# Mutating a nanobody against a Brevibacillus SH3 domain-containing protein

Target, an SH3 domain-containing protein from Brevibacillus (possibly one domain of it): MSNPIQGTVIKRHVTSYPTPIVCNAGDILQIIKEDEQWTGWVWCRNESGLEGWVPKRYLQVNGNLGTVQHEYNSYELTVHIGEDVTITCEESGWFLCINADNQVGWVPCECIQINT

Starting binder, a nanobody: QVQLQESGGGLVQAGGSLRLSCAASGRTSSILAMGWFRQAPGTEREFVAAIYLSSGRTYYADSVKGRFTISIDKAKNTVYLQMNSLKPEDTAVYYCAAITKPSPGGEYDYWGQGTQVTVSS

Predicted complex (target, then binder):
């Protein structure tokens, strides 16, 4: 899909923060745990000591280290029912969305109805 | 599944101290982080403090830095919130929460029932 997908928020999502992890291509992360149930994500620690979930597809894994292949910002977007969003990608049950205010962040797929 | 049980709430005078506890049970090996949130009537729930279980690294909301301390007893799977120099604005229901399942922002997916803290002037 080369064109952005449009969607409408059908379920509220409010971030619980506090600590989004931000990674640049080439960064080395320590892989702390891979969840057996949610196999598309790994719990990582960056060089500054921040920990968080990172999509496994963003990493070149070698043992307990992952080299980041793409910029990744874990920020979640707070959304309310009826808002319009542009979906730019999907990872393991989450959409990366852009809202009307040009804020970018992740939203659970279940919160978004794709417009036909 | 994980269950969280808060205790230690109560009434305290301004300037006083209180210690909250949160005992985790169930699949506690799946817990990656634990934290405290609070909600006063008519407000949204707000973050207070968190601790990563693997590193012991802690985080605090600006409003509580220097007054509150989060700690963990890993052997008991219990997280504590030591609250010092309490102010009436700290009055809220305090919730314990845990991160076990993937989310980009580290969403807390298990929550306790809450314990009331009331700080009188």
């Amino acid at each position: 899909m080369s064109n952005p997908i449009q969607g409408t928020v059908i379920k509220r999502h409010v971030t619980s923060y506090p600590t989004p992890i931000v990674c640049n291509a080439g960064d080395i992360l320590q892989i702390i745990k891979e969840d057996e149930q949610w196999t598309g994500w790994v719990w990582c620690r960056n060089e500054s000591g921040l920990e968080g979930w990172v999509p496994k597809r963003y990493l070149q894994v070698n043992g307990n280290l992952g080299t980041v292949q793409h910029e990744y910002n874990s920020y979640e977007l707070t959304v309310h029912i009826g808002e319009d969003v542009t979906i730019t990608c999907e990872e393991s049950g989450w959409f990366l969305c852009i809202n009307a205010d040009n804020q970018v962040g992740w939203v659970p797929c279940e919160c978004i109805q794709i417009n036909t | 599944q994980v269950q969280l049980q808060e205790s230690g709430g109560g009434l305290v005078q301004a300037g006083g101290s209180l210690r909250l506890s949160c005992a985790a049970s169930g699949r506690t090996s799946s817990i990656l982080a634990m934290g405290w949130f609070r909600q006063a009537p008519g407000t949204e729930r707000e973050f207070v403090a968190a601790i990563y279980l693997s590193s012991g690294r802690t985080y605090y909301a600006d409003s509580v830095k220097g007054r509150f301390t989060i700690s963990i007893d890993k052997a008991k799977n219990t997280v504590y919130l030591q609250m010092n120099s309490l102010k009436p604005e700290d009055t809220a229901v305090y919730y314990c929460a845990a991160i076990t399942k993937p989310s980009p922002g580290g969403e807390y997916d298990y929550w306790g029932q809450g314990t009331q803290v009331t700080v009188s002037s």

The site was a tryptophan-rich surface bordered by polar loops. The binder's CDR3 lay across target Trp41, Trp53, Trp94 and Trp106 and reached the Ser16–Pro18 loop. CDR1 met target Lys33, while CDR2 sat against target Trp43, Arg45 and Glu51.

All structures and outcomes here were computed, and none was tested at the bench. Numbering runs sequentially along each chain and follows no antibody scheme. Each round was built on the current lead and compared with it.

## The CDR loops and the target's aromatic surface

In round 1, G106I rendered the binder stickier toward the target in the prediction. Gly106 had only grazed the target. Ile106 packed against target Ser16, Tyr17 and Pro18, and its backbone hydrogen-bonded to target Glu76. The branched hydrocarbon probably filled space that glycine left empty. The pose also shifted, bringing framework Glu44 into a salt bridge with target Arg12 while binder Leu32 left target Trp43. This variant became the current lead.

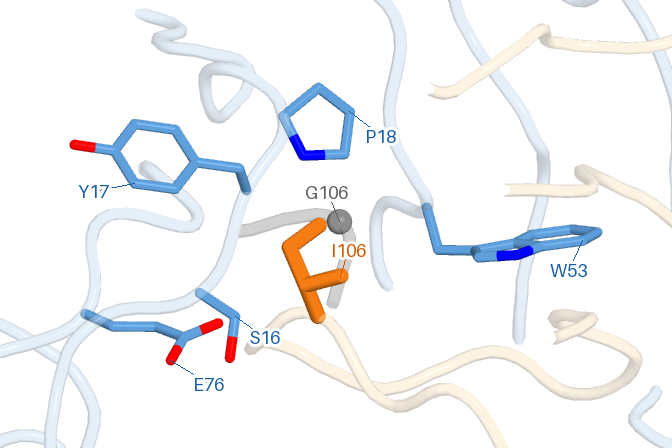
G106I beside target Ser16, Tyr17, Pro18 and Glu76, with the old side chain gray, the new one orange and target residues blue. Only one of the repeated predictions is pictured each time, with dashes for its possible hydrogen bonds; the description keeps to bonds found in a majority of the models.

When introduced together in round 2, Y52D and S103Y severely impaired predicted binding. No reliable pose emerged, so the new contacts were unknown. Binder Tyr52 had packed against target Pro18 and Trp43, which a short, charged aspartate would cover poorly. Binder Ser103 had only brushed target Trp41 and Trp94. The two effects could not be separated.

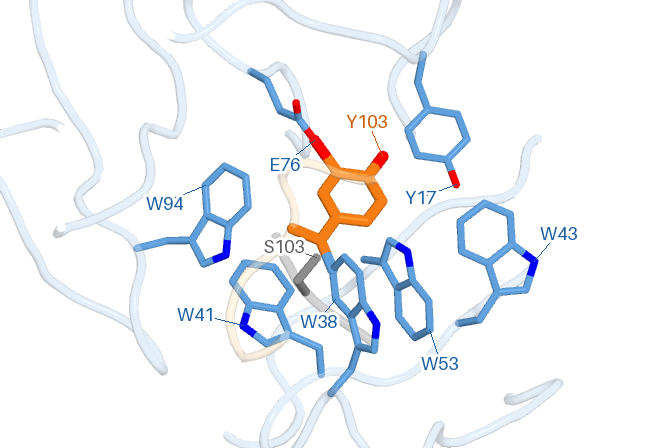
S103Y among target Trp41, Trp43, Trp53, Glu76 and Trp94.

Incorporating L32I and S54R in round 3 sharply reduced predicted affinity, and the binder could not be placed with confidence. Its Leu32 had rested on target Trp53, and its Ser54 had skimmed target Trp43. Branching closer to the backbone at 32 or a long cation at 54 might have disturbed the fit.

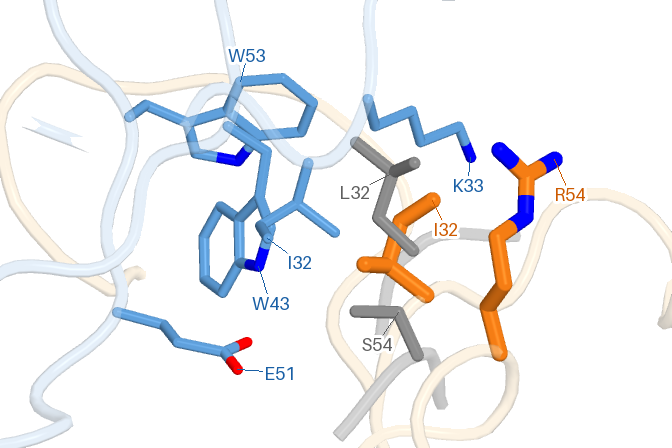
L32I and S54R near target Ile32, Lys33, Trp43, Glu51 and Trp53.

With I106Y and Y108I in round 4, the modelled complex was weaker. Binder Tyr106 kept contact with target Tyr17 but lacked isoleucine's packing on Ser16 and Pro18. Binder Tyr108 had hydrogen-bonded to the backbone of target Tyr17, whereas Ile108 found no stable partner. Either loss could have mattered.

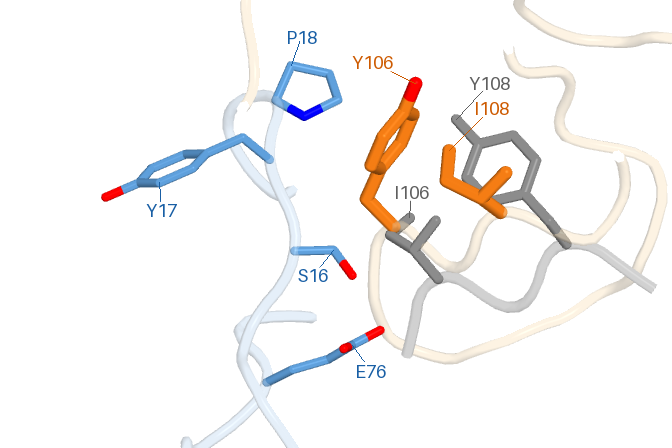
I106Y and Y108I beside target Ser16, Tyr17, Pro18 and Glu76.

## CDR2, CDR3 and the target's loops

In round 5, Y59E was predicted to make the binder much stickier. Binder Tyr59 had simply packed on target Pro18. Glu59 kept that contact, added packing on target Thr19, and hydrogen-bonded to both its backbone and its side chain. A carboxylate seemed well suited to accepting bonds from the threonine's amide and hydroxyl. Binder Ala50 also settled onto target Pro18, and binder Arg27 paired with target Glu36. Y59E joined G106I in the current lead.

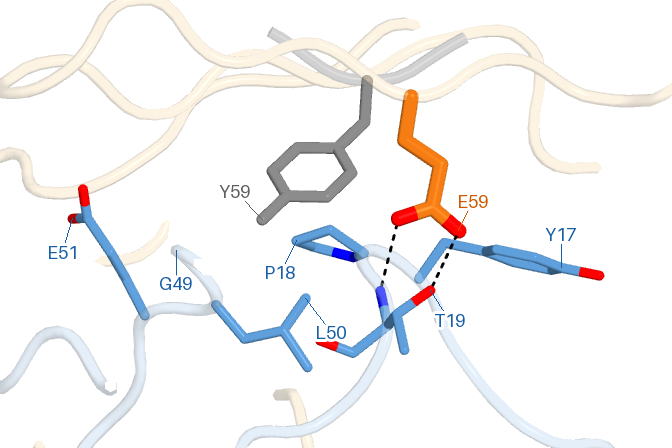
Y59E near target Tyr17, Pro18, Thr19 and Leu50.

Introduced alone in round 6, T100M badly impaired computed binding and left no trustworthy pose. Binder Thr100 had hardly touched target Trp53, so its contacts did not explain the result. It may have helped hold CDR3 in shape.

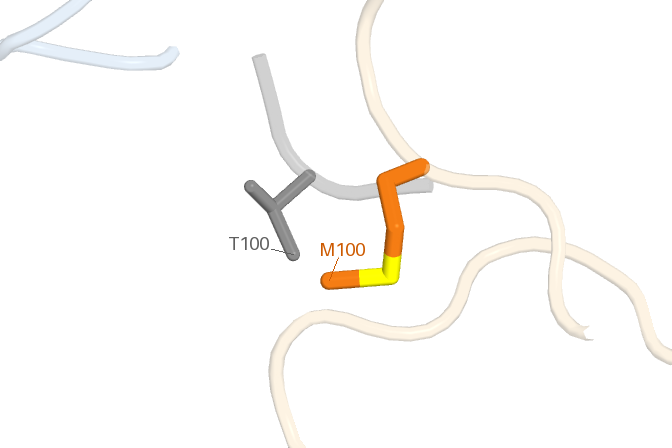
T100M, with no target residue close enough to be drawn.

Incorporating S54E in round 7 lowered predicted affinity. Binder Ser54 had hydrogen-bonded to target Arg45. Glutamate formed no salt bridge with that arginine and packed on target Ile32 instead, while binder Tyr52 lost its hydrogen bond to the backbone of target Glu51. The longer side chain may have overshot its partner, and the nearby Glu51 may have repelled it.

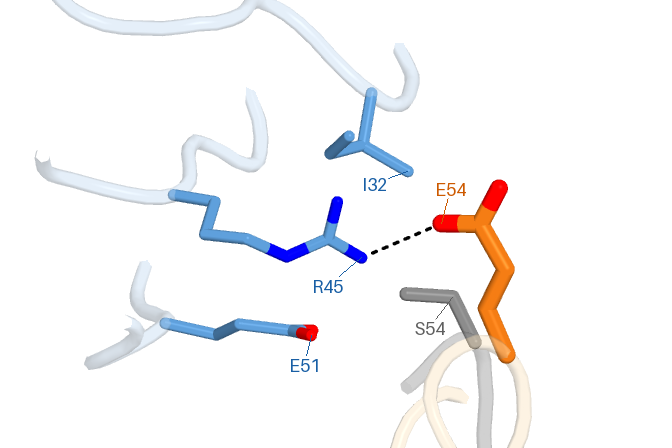
S54E with target Ile32, Arg45 and Glu51.

When G105N and Y108F were introduced in round 8, the predicted complex was far weaker. Binder Asn105 hydrogen-bonded to target Glu76 and packed on Trp94, both of which glycine had only skirted. Binder Phe108, lacking a hydroxyl, lost the bond to target Tyr17's backbone and packed on Pro18, which binder Ala50 and Tyr52 no longer engaged. The added contacts apparently did not offset this rearrangement.

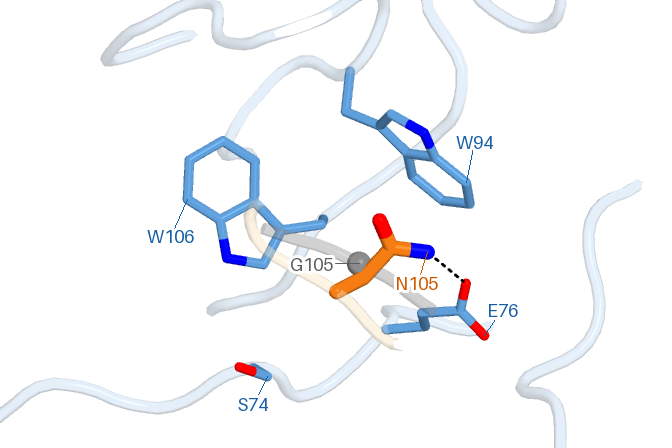
G105N among target Ser74, Glu76, Trp94 and Trp106.

In round 9, T100V and P102M rendered the binder far less sticky in the model, with no dependable pose. Binder Pro102 had packed on target Asp35, Trp41 and Trp53. Methionine gave up a rigid ring suited to lying against tryptophans, while valine removed the hydroxyl of binder Thr100. Either could have unsettled CDR3.

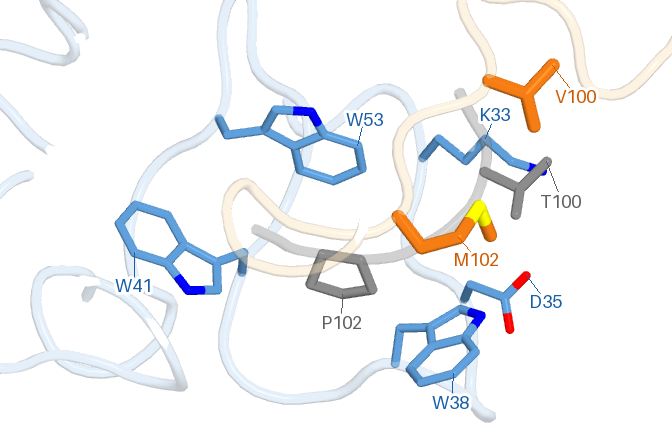
P102M and T100V near target Lys33, Asp35, Trp38, Trp41 and Trp53.

## CDR1 and the tip of CDR3

When introduced in round 10, S30P and G105L greatly impaired predicted binding, and the binder's position became uncertain. Its Ser30 had lain at the fringe of target Lys33, and its Gly105 beside target Ser74, Glu76, Trp94 and Trp106. Proline restricts a backbone and leucine needs room, so either loop may have been distorted.

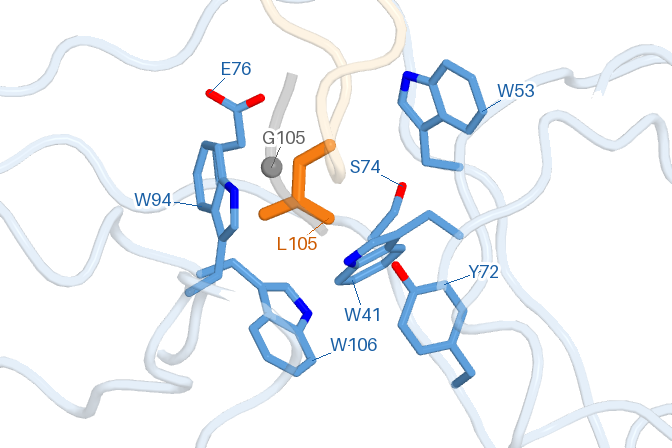
G105L among target Ser74, Glu76, Trp94 and Trp106.

Incorporating S29Y and L32N in round 11 boosted predicted affinity. Binder Tyr29 kept serine's backbone hydrogen bond to target Lys33, with no evident role for its ring. Binder Leu32 had packed on target Lys33, Trp43 and Trp53; Asn32 stayed on Trp43 and hydrogen-bonded to Lys33. The backbone of binder Ile31 bonded to that lysine too, although the Arg27 salt bridge to target Glu36 disappeared. Better polar pairing around the lysine was a plausible cause, but neither mutation was tested alone. Both were carried into the current lead.

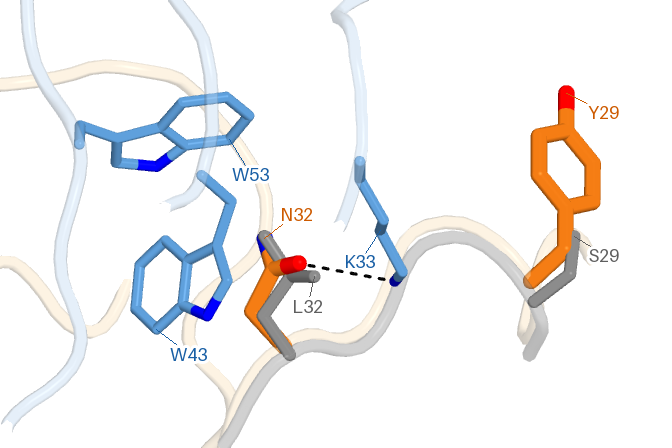
L32N and S29Y beside target Lys33, Trp43 and Trp53.

With E59Y and S103G in round 12, the computed complex was much weaker. Restoring binder Tyr59 kept the packing on target Pro18 but removed the hydrogen bonds to Thr19, mirroring round 5. Binder Gly103, like serine, made only glancing contact around target Trp41 and Trp53. The reversion was the likelier cause, though added loop flexibility could have contributed.

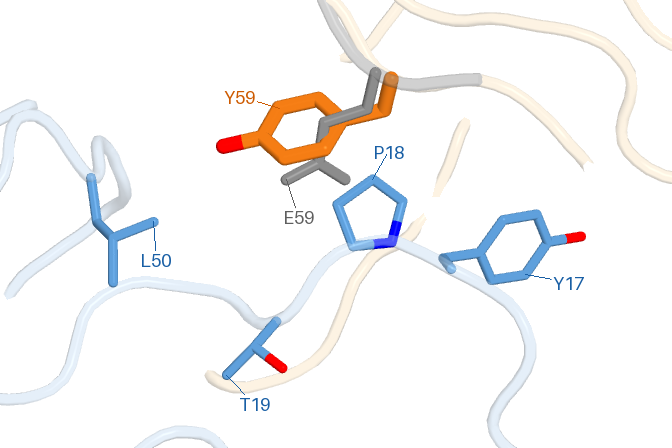
E59Y near target Tyr17, Pro18, Thr19 and Leu50.

In round 13, R57Q and S103Y left the binder less sticky by prediction. Binder Gln57 packed on target Gly49 just as arginine had. Binder Tyr103 packed on target Trp94, but binder Glu107 lost its hydrogen bond to that tryptophan, and binder Ile99 came off target Trp43. The larger ring may have displaced useful contacts, although the lost charge at 57 could not be excluded.

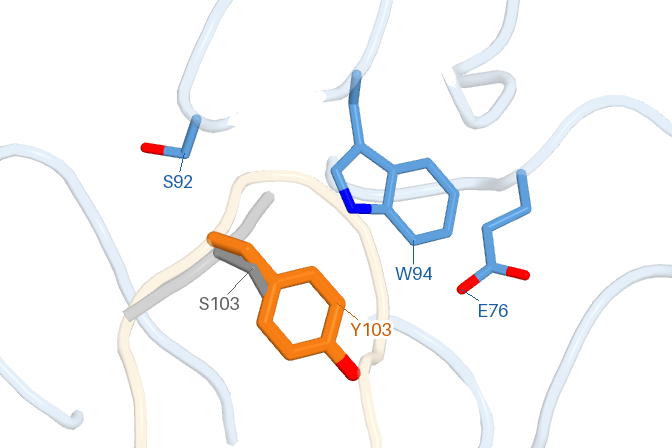
S103Y beside target Glu76, Ser92 and Trp94.

## Around the target's Pro18, Trp43 and Glu51

Introduced in round 14, Y52F and I106G strongly impaired modelled binding. Binder Phe52 preserved tyrosine's packing on target Pro18, Trp43 and Glu51 but lost the hydrogen bond to Glu51's backbone. Binder Gly106 surrendered isoleucine's packing on target Ser16, Tyr17, Pro18, Pro20 and Glu76. That agreed with round 1, but left the value of the Tyr52 hydroxyl unresolved.

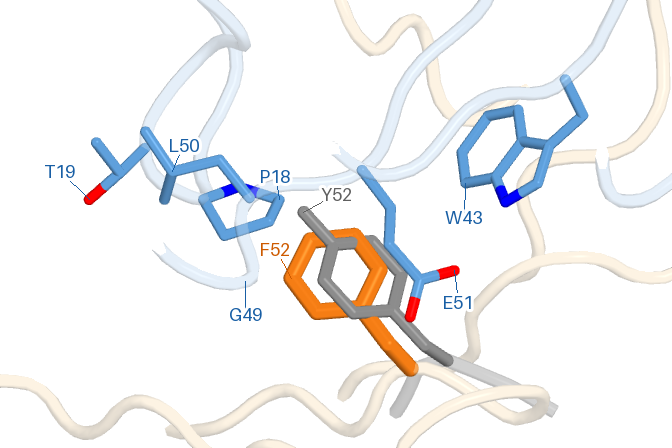
Y52F among target Pro18, Thr19, Trp43 and Glu51.

Incorporating Y52H and P102M in round 15 cut predicted affinity steeply, and no convincing pose was found. Binder Tyr52 had spanned target Pro18, Trp43 and Glu51, and binder Pro102 had rested on target Trp41 and Trp53. Both mutations thus altered rings that packed against tryptophan, and either might have been responsible.

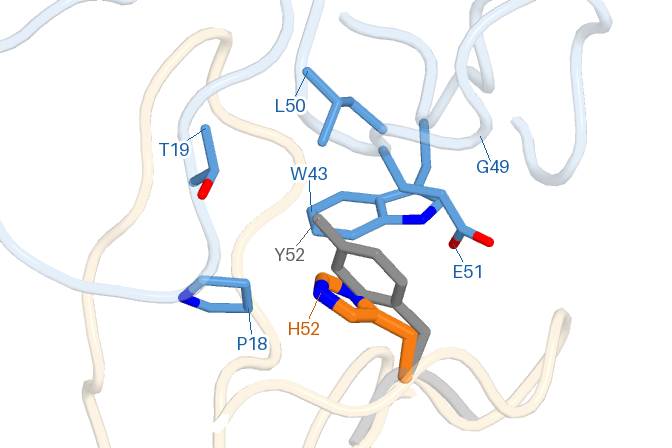
Y52H laid onto the earlier design's pose, near target Pro18, Trp43 and Glu51.

When Y52N was introduced alone in round 16, the predicted complex was weaker. Binder Asn52 touched target Glu51 but lost the bond to its backbone and the packing on Pro18 and Trp43. Binder Ile99 also left target Trp43. The small amide seemed unable to bridge the surfaces that tyrosine joined.

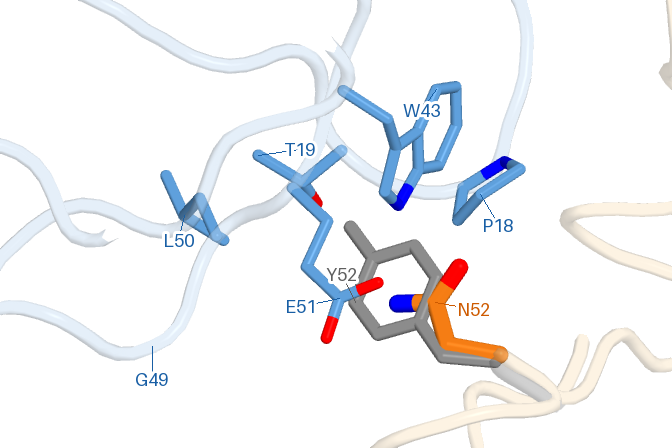
Y52N among target Pro18, Thr19, Trp43 and Glu51.

In round 17, Y52H and S55D were predicted to render the binder far less sticky. Binder His52 retained only the packing on target Pro18. Binder Ser55 had hydrogen-bonded to target Glu51, whereas Asp55 put a negative charge beside that carboxylate. Binder Ser54 switched from target Arg45 to Glu51. Repulsion probably compounded the lost packing.

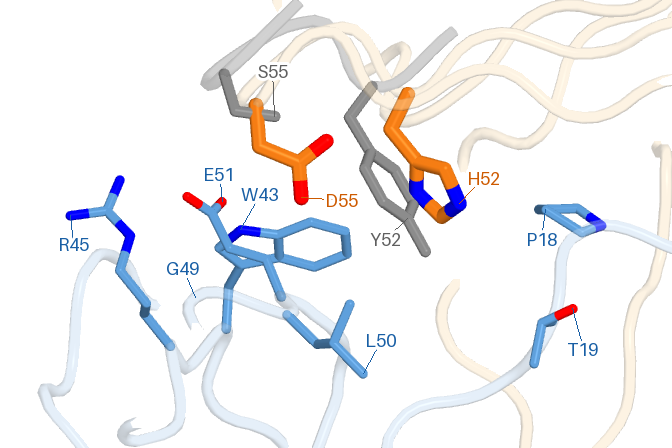
Y52H and S55D near target Pro18, Trp43, Arg45 and Glu51.

When introduced alone in round 18, Y108L heavily impaired predicted binding, leaving the pose unresolved. Binder Tyr108 had packed on target Tyr17 and hydrogen-bonded to its backbone. Leucine offered neither ring nor hydroxyl. Since the variants carrying isoleucine or phenylalanine here had also lost the bond, the hydroxyl probably mattered.

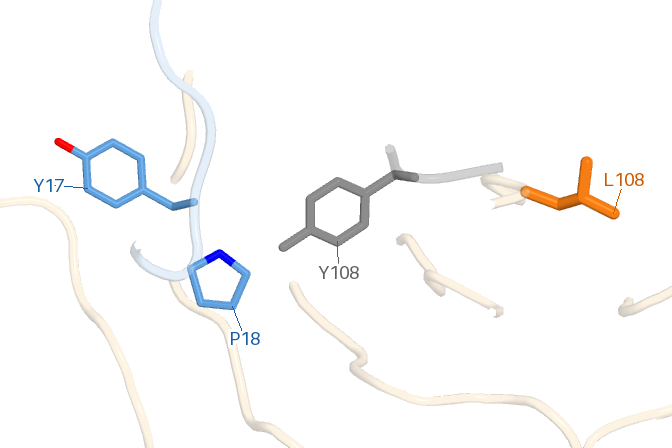
Y108L laid onto the earlier design's pose, beside target Tyr17 and Pro18.

Incorporating E59L and I99V in round 19 greatly reduced computed affinity. Binder Leu59 lost glutamate's hold on target Pro18 and Thr19 and merely grazed Leu50, while binder Val99 still packed on target Trp43. Binder Ala50 and Tyr52 also slipped off target Pro18. The missing hydrogen bonds to Thr19 were the likelier cause, though E59L was not isolated.

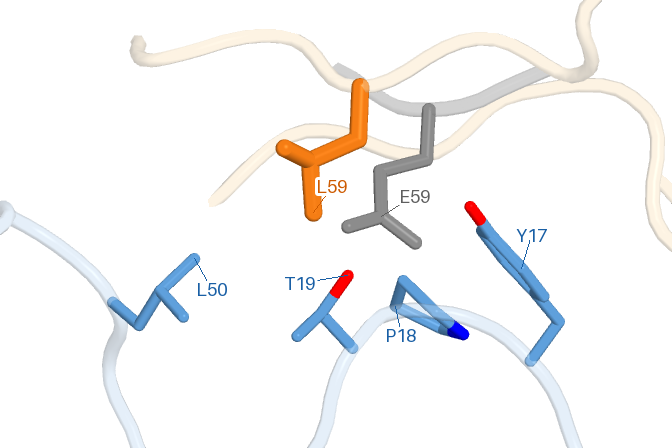
E59L near target Tyr17, Pro18, Thr19 and Leu50.

## The whole interface

The best design was the lead from round 11, carrying S29Y, L32N, Y59E and G106I. It had a confidently modelled interface and was predicted to bind far better than the starting nanobody.

Its sequence: QVQLQESGGGLVQAGGSLRLSCAASGRTYSINAMGWFRQAPGTEREFVAAIYLSSGRTEYADSVKGRFTISIDKAKNTVYLQMNSLKPEDTAVYYCAAITKPSPGIEYDYWGQGTQVTVSS

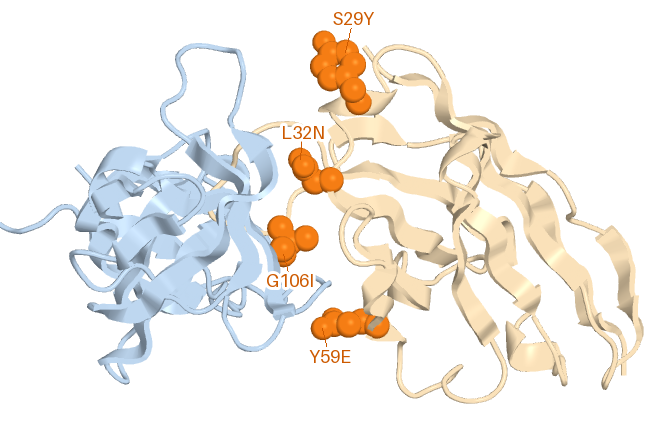
The final complex, with the target pale blue, the binder pale orange and the side chains that differ from the start as orange spheres.

The predictions favored a binder that gripped the target's Ser16–Pro20 loop with both packing and hydrogen bonds. That meant a branched hydrophobic side chain at 106, a glutamate at 59 to bond with target Thr19, and a tyrosine at 108 to reach the backbone of target Tyr17. They also favored tyrosine at 52, spanning target Pro18, Trp43 and Glu51, and small hydroxyl side chains at 54 and 55 facing target Arg45 and Glu51. In CDR1, asparagine at 32 and backbone hydrogen bonds suited target Lys33, though that gain was seen only together with Tyr29.

Binder Pro102 and Pro104 covered the target's tryptophans, and the predictions favored keeping the neighboring Thr100, Ser103 and Gly105 despite their sparse contacts. Of the CDR3 positions from 100 to 105, only 100 was mutated alone. The changes to avoid, by these predictions, were acidic side chains near target Glu51, shrinking Tyr52, removing the hydrogen-bonding groups at 59 or 108, and adding bulk at positions 100 to 105.